User: The target is a bacterial nitrogen regulatory protein.

Target sequence: MNLSSLLYPATVRAHVQLDSKKALFPFVGDLASRSLGLDAGEVSEALLERERLGSTGFGRGIALPHAKMADLGGVRGLFLQLARPIDFNAVDGLPVDLLFVLLSPLDAGADHLKALAGVSRMLRNEAIADRLRGAKSDEALYALLADTETRDAA

Starting minibinder: RERREEIMREILRILRDIDPRLLELFERVFRDDDPDDDLLDEFFDAAGEHNNPELFDLLPELIPVIFFD

Model: All structures and binding effects here are computed estimates that only experiments could confirm.

User: The first trial makes the binder replacements R1H, L40I, F67D and F68N. What happens?

Model: Binder R1 grazes target V91, and L40 grazes target A117 and R121. F67 lies against the target's A117, S120, R121 and R124, and F68 against its F58, I62, S120, L123 and R124. Predicted binding is much weaker, with no reliable placement. Losing both aromatic rings probably removes important hydrophobic contact.

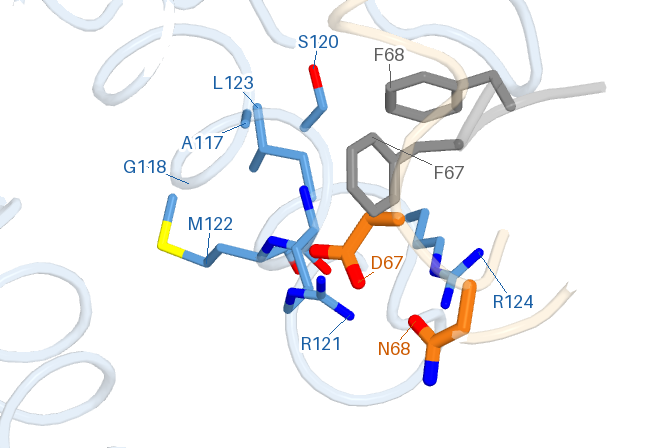
F68N and F67D, overlaid on the earlier pose near target A117, S120, R121 and R124, with old side chains gray, new ones orange and target residues blue. Throughout, dashed lines are the polar contacts of just the one model drawn; the text follows the consensus of the predictions, so the two can differ.

User: What about R1Y, D33E, D45R and P64L?

Model: R1 skims target V91, D33 has a backbone hydrogen bond with R124, D45 pairs with K114, and P64 meets target F58 and L64. The set is predicted to be very harmful. No dependable complex emerges; arginine may repel K114, and leucine may crowd the proline's site.

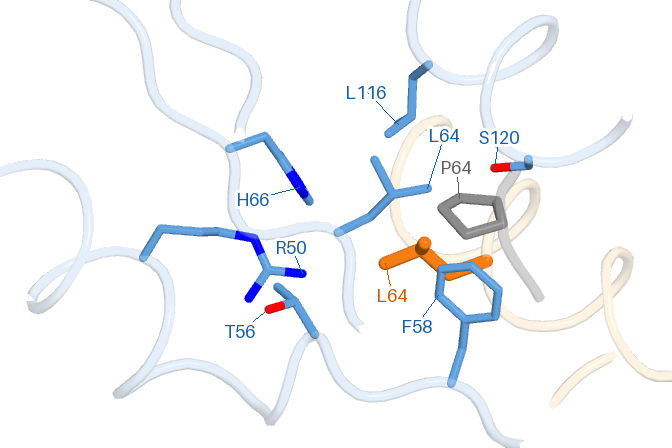
P64L near target F58, L64 and L116.

User: And E61K with F68N?

Model: E61 forms a salt bridge with target R50, while F68 occupies the patch around F58 and L123. This variant comes out far behind in the prediction, without a credible pose. Charge reversal or the missing ring could be responsible.

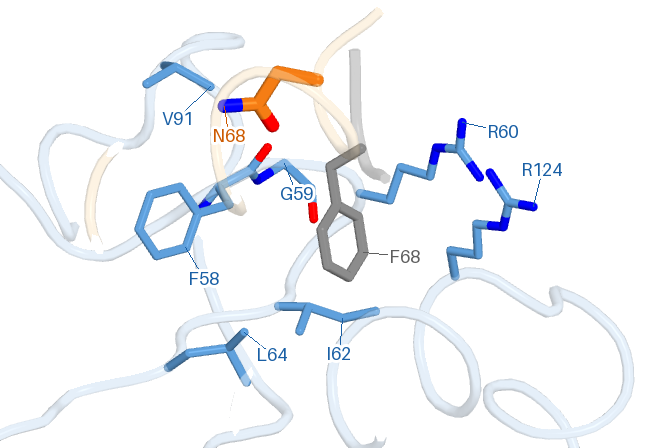
F68N, overlaid on the earlier pose near target F58, I62 and R124.

User: How do R1T, L59K, P60A and F67W fare?

Model: R1 brushes target V91, L59 touches L113, P60 touches L113 and L116, and F67 spans A117 to R124. The result is a much poorer predicted binder with uncertain placement. Lysine may suit the hydrophobic L113 badly, and tryptophan may be too bulky.

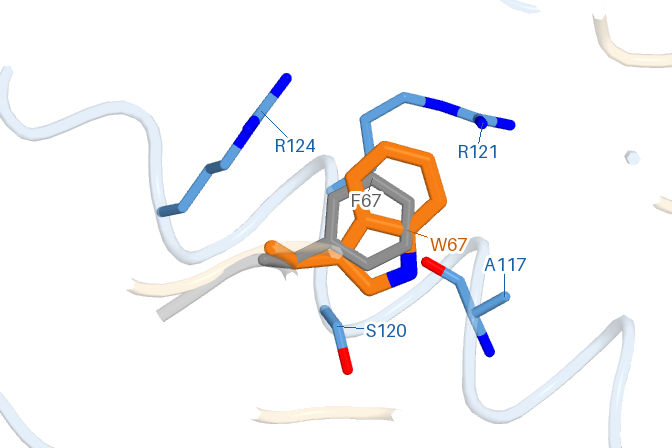
F67W beside target A117, S120, R121 and R124.

User: What do F56V, D57Q, P60S and F67Y do?

Model: F56 meets target G109 and L113, D57 has no lasting partner, P60 meets L113 and L116, and F67 covers A117 to R124. Predicted binding is stronger, making this the running best. V56 keeps the old contacts, Q57 grazes R50 and L53, and S60 hydrogen-bonds to H112. Y67 retains the ring's contacts and adds a hydrogen bond to R121. The new bonds plausibly help, though no replacement is isolated.

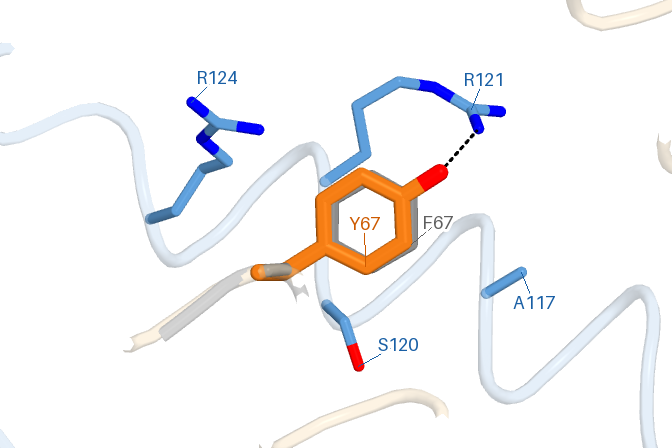
F67Y beside target A117, S120, R121 and R124.

User: On that design, what about D37Q, D45V, L59M and P64A?

Model: D37 and D45 form salt bridges with target R121 and K114, L59 touches L113, and P64 meets target F58, L64 and L116. The set is predicted to be harmless but no improvement, so the running best stands. Q37 loses its bridge, V45 and M59 keep touching their partners, and A64 retains only F58. A new bridge from binder D41 to R121 may compensate.

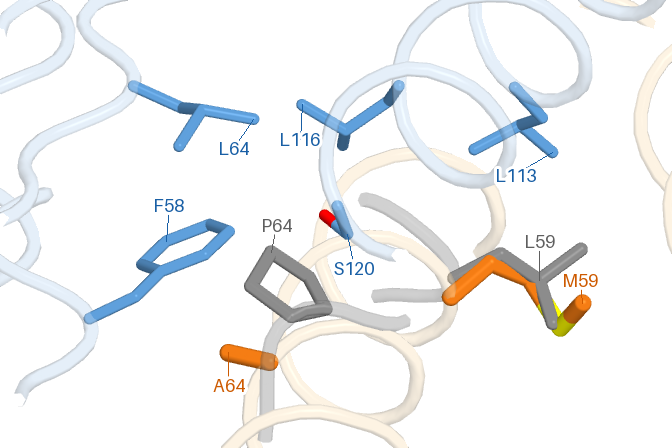
P64A and L59M near target F58, L64, L113 and L116.

User: And S60V with F68K?

Model: S60 hydrogen-bonds to target H112, and F68 fills the F58 patch. Binding is predicted to be far weaker. V60 trades its bond for contact with H66, L113 and L116, while K68 only skims target R60 and R124. A positive charge probably fits this hydrophobic, arginine-flanked patch poorly.

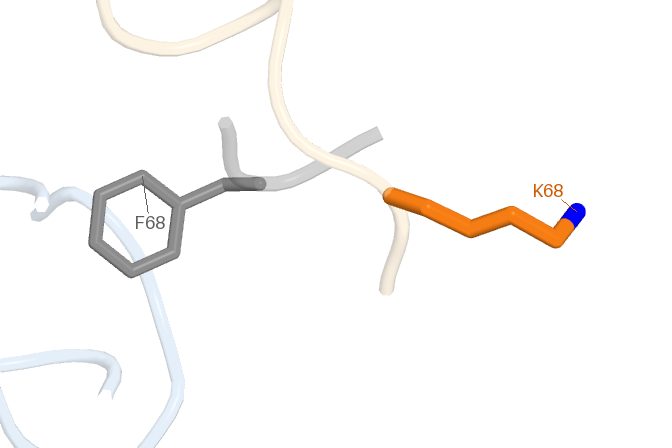
F68K, with the old binder overlaid on the new pose and no target residue near enough to draw.

User: How about D37Y and Y67W?

Model: Both original residues engage target R121, D37 by a salt bridge and Y67 by its ring and a hydrogen bond. The pair comes out far behind in the prediction. Y37 touches R121 without a bridge, and W67 leaves A117 and R121 while keeping S120 and R124. The looser hold on R121 likely matters.

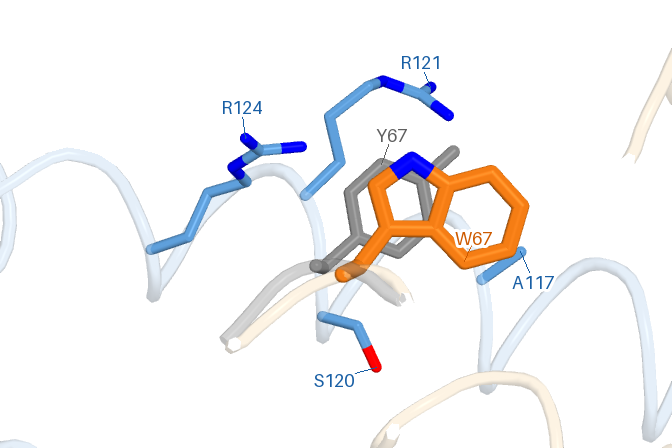
Y67W near target A117, S120, R121 and R124.

User: What follows from F44N, Q57E, P64T and Y67L?

Model: F44 covers target L113, K114 and A117, and Q57 grazes R50 and L53. P64 meets target F58, L64 and L116, and Y67 spans A117 to R124. This is a poorer predicted binder. E57 gains bonds to R50 and H66, but N44 keeps only L113, T64 loses target L64, and L67 misses both arginines. The lost packing apparently outweighs the gains.

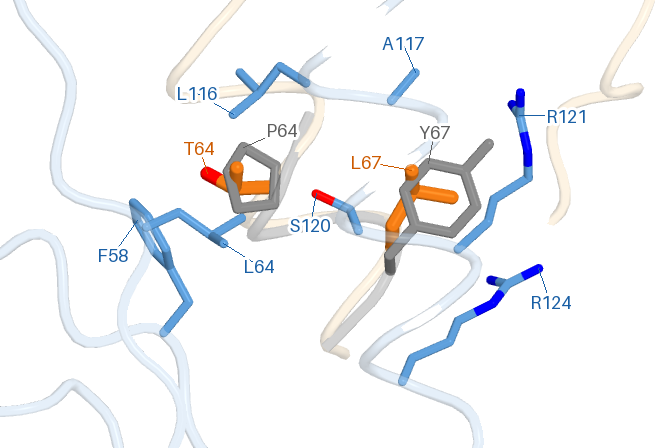
Y67L and P64T near target F58, L64, A117 and R121.

User: And D37E with E61S?

Model: D37 pairs with target R121, while E61 now only brushes R50 and F58. The pair is predicted to be helpful and joins the running best. Both new residues keep the same contacts, which leaves the gain unexplained, though the longer glutamate might reach R121 more comfortably.

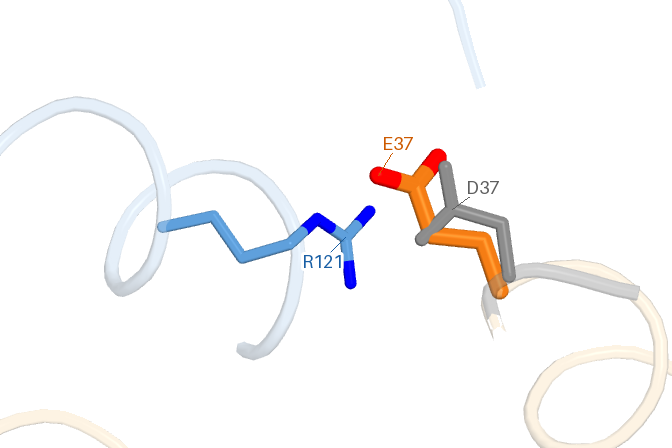
D37E beside target R121.

User: What about F44I, I63S, P64Y and F68Y?

Model: F44 and I63 share target L113 and A117, I63 and P64 share L116, and P64 and F68 share F58. Predicted binding is much weaker, and no trustworthy pose appears. Serine probably strips away hydrophobic contact, while the tyrosines may crowd the F58 region.

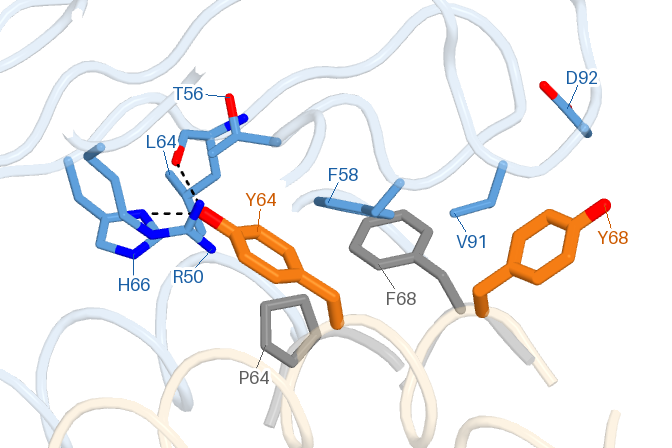
P64Y and F68Y near target F58, L64 and H66.

User: And F44Y, D45S, P64D and F68W?

Model: F44 covers target L113, K114 and A117, D45 pairs with K114, and P64 and F68 flank F58. The prediction puts this variant far behind. Y44 and W68 preserve their contacts, with W68 adding a hydrogen bond to S120, and S45 hydrogen-bonds to K114. D64 keeps only F58, and placing its charge against hydrophobic surface may be costly.

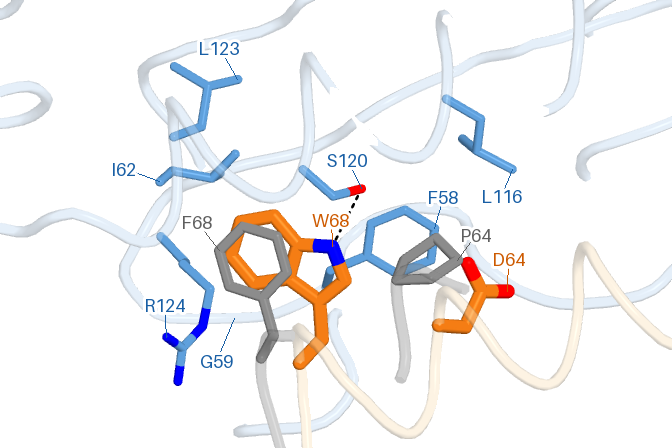
F68W and P64D near target F58, I62, L116 and S120.

User: How do D41G, F44Y, S60G and S61H fare?

Model: D41 touches target K114, F44 covers L113 to A117, S60 engages H66 and H112, and S61 skims R50 and F58. Together they are predicted to be very harmful. Y44 keeps its contacts and H61 meets R50 and L53, but both glycines make only faint contact, and Y67 loses its bond to R121. Glycine may also destabilize the binder's helices.

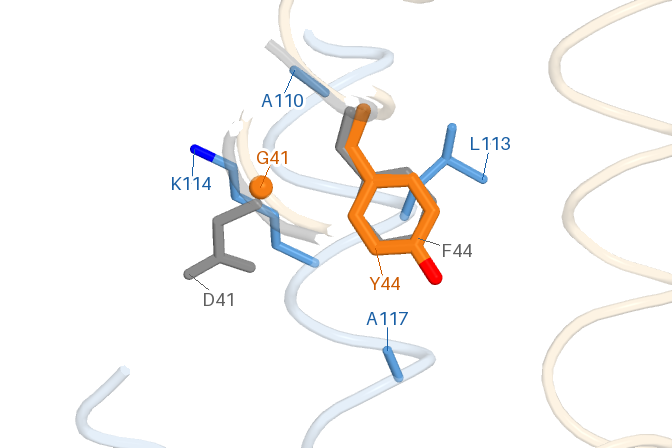
F44Y and D41G near target A110, L113, K114 and A117.

User: What about D34E, F44L, G48A and F68L?

Model: D34 pairs with target R124, F44 covers L113 to A117, G48 grazes A110, and F68 fills the F58 patch. Predicted binding is about unchanged, and the running best stays. E34 keeps the bridge, L44 loses A117, and A48 meets G109 and A110. L68 retains all the ring's partners, suggesting that hydrophobicity matters more there than aromaticity.

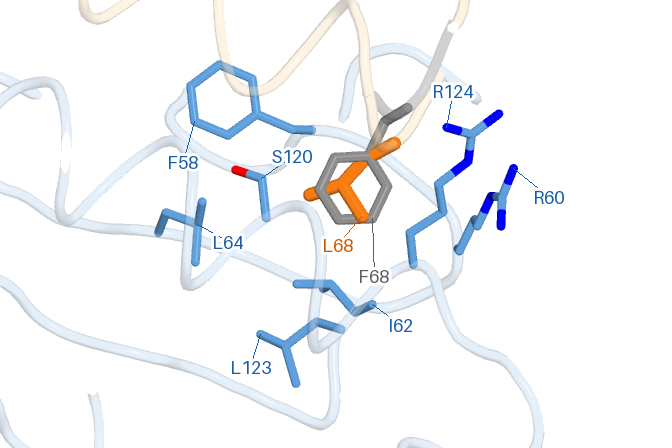
F68L among target F58, I62, S120, L123 and R124.

User: And L40K with F68Y?

Model: L40 lightly touches target A117 and R121, and F68 reaches from F58 to R124. The variant comes out behind in the prediction. K40 has no stable partner, and Y68 keeps only F58. The hydroxyl may be hard to bury, though lysine could also disturb the binder's fold.

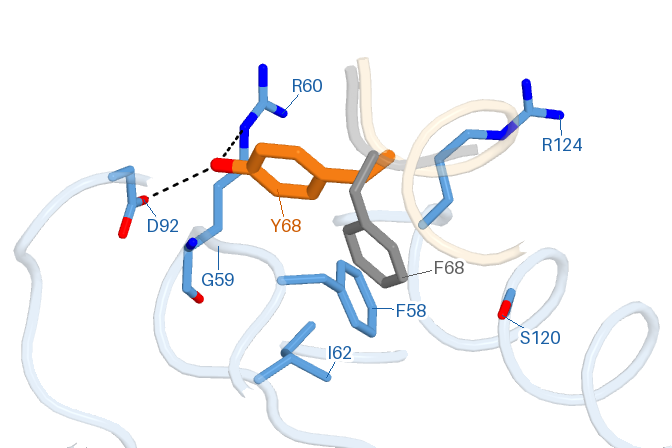
F68Y near target F58, I62, S120 and R124.

User: What do E37W, S60V, I63L and Y67E do?

Model: E37 and Y67 bond to target R121, S60 engages H66 and H112, and I63 meets L113, L116 and A117. This is a far poorer predicted binder. The pose moves, W37 and V60 lose the polar bonds, L63 exchanges L113 for F58, and E67 has no lasting contact. An acid apparently cannot replace the ring, even beside arginines.

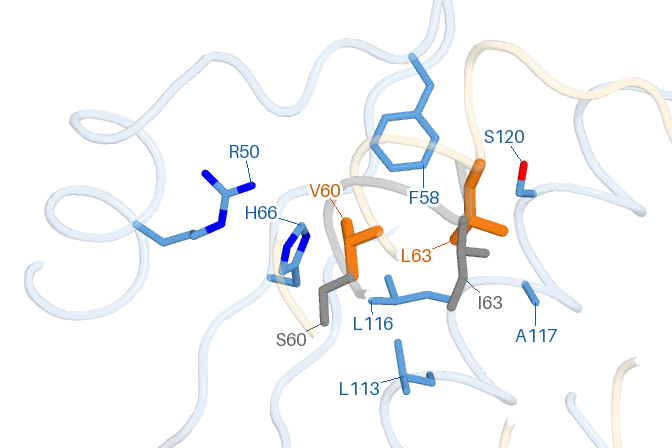
I63L and S60V near target F58, H66, L113 and L116.

User: How about R1S, F44I, N51K and V65L?

Model: R1 and N51 graze target V91 and D107 respectively, F44 covers L113, K114 and A117, and V65 touches F58. Predicted binding is stronger, so these replacements enter the running best. S1 and K51 have no steady partners, I44 trades A117 for A110, and L65 adds V91. Binder R3 hydrogen-bonds to the S55 backbone, despite lying near the like-charged R50. Better hydrophobic fit may contribute, but the credit cannot be divided.

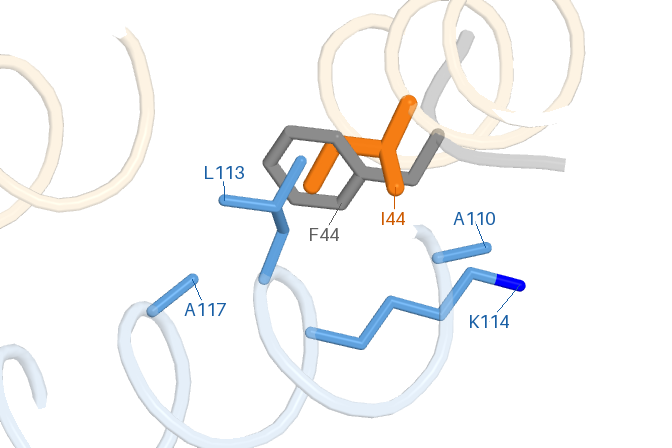
F44I beside target A110, L113, K114 and A117.

User: And D41M with I66M?

Model: D41 touches target K114, while I66 has no regular target contact. The pair is predicted to be harmless, without a gain, and is not kept. M41 still meets K114 and M66 stays uninvolved, suggesting some tolerance at both positions.

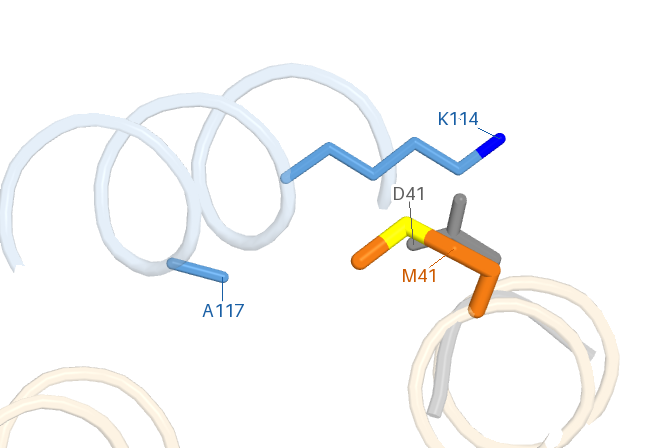
D41M near target K114 and A117.

User: Which design is best overall, and what does this target want?

Model: The best is a far better predicted binder than the start. It carries R1S, D37E, F44I, N51K, F56V, D57Q, P60S, E61S, V65L and F67Y.

Final sequence: SERREEIMREILRILRDIDPRLLELFERVFRDDDPDEDLLDEFIDAAGEHKNPELVQLLSSLIPLIYFD

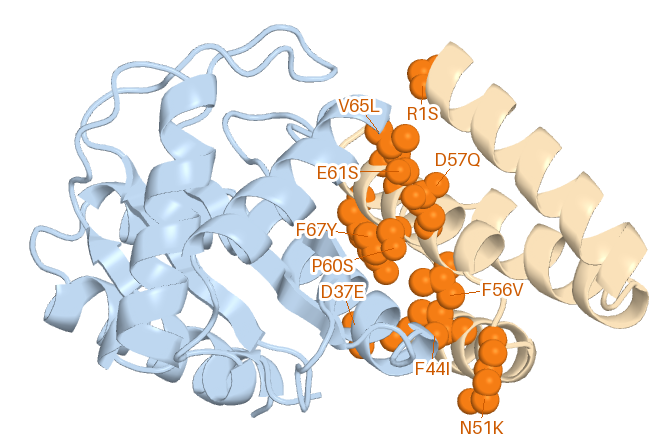
The final complex, with the target pale blue, the binder pale orange and side chains differing from the start as orange spheres.

The predictions favor a hydrophobic center: binder I44, V56, L59 and I63 around target L113, and P64, L65 and F68 around target F58. Leucine appears tolerated at 44 and 68, and alanine at 64. Position 67 favors tyrosine, whose ring covers A117 to R124 while hydrogen-bonding to R121. Around that center, they favor acids at binder 34, 37 and 45, facing target R124, R121 and K114, although some bridges seem replaceable, and serines at 60 and 61, near H66 and R50.

Since replacements always come in groups, the warnings are inferences. The predictions disfavor polar or charged side chains in the hydrophobic center, bulky ones at 64, tryptophan or a missing ring at 67, anything larger than phenylalanine at 68, and glycine in the contacting helices.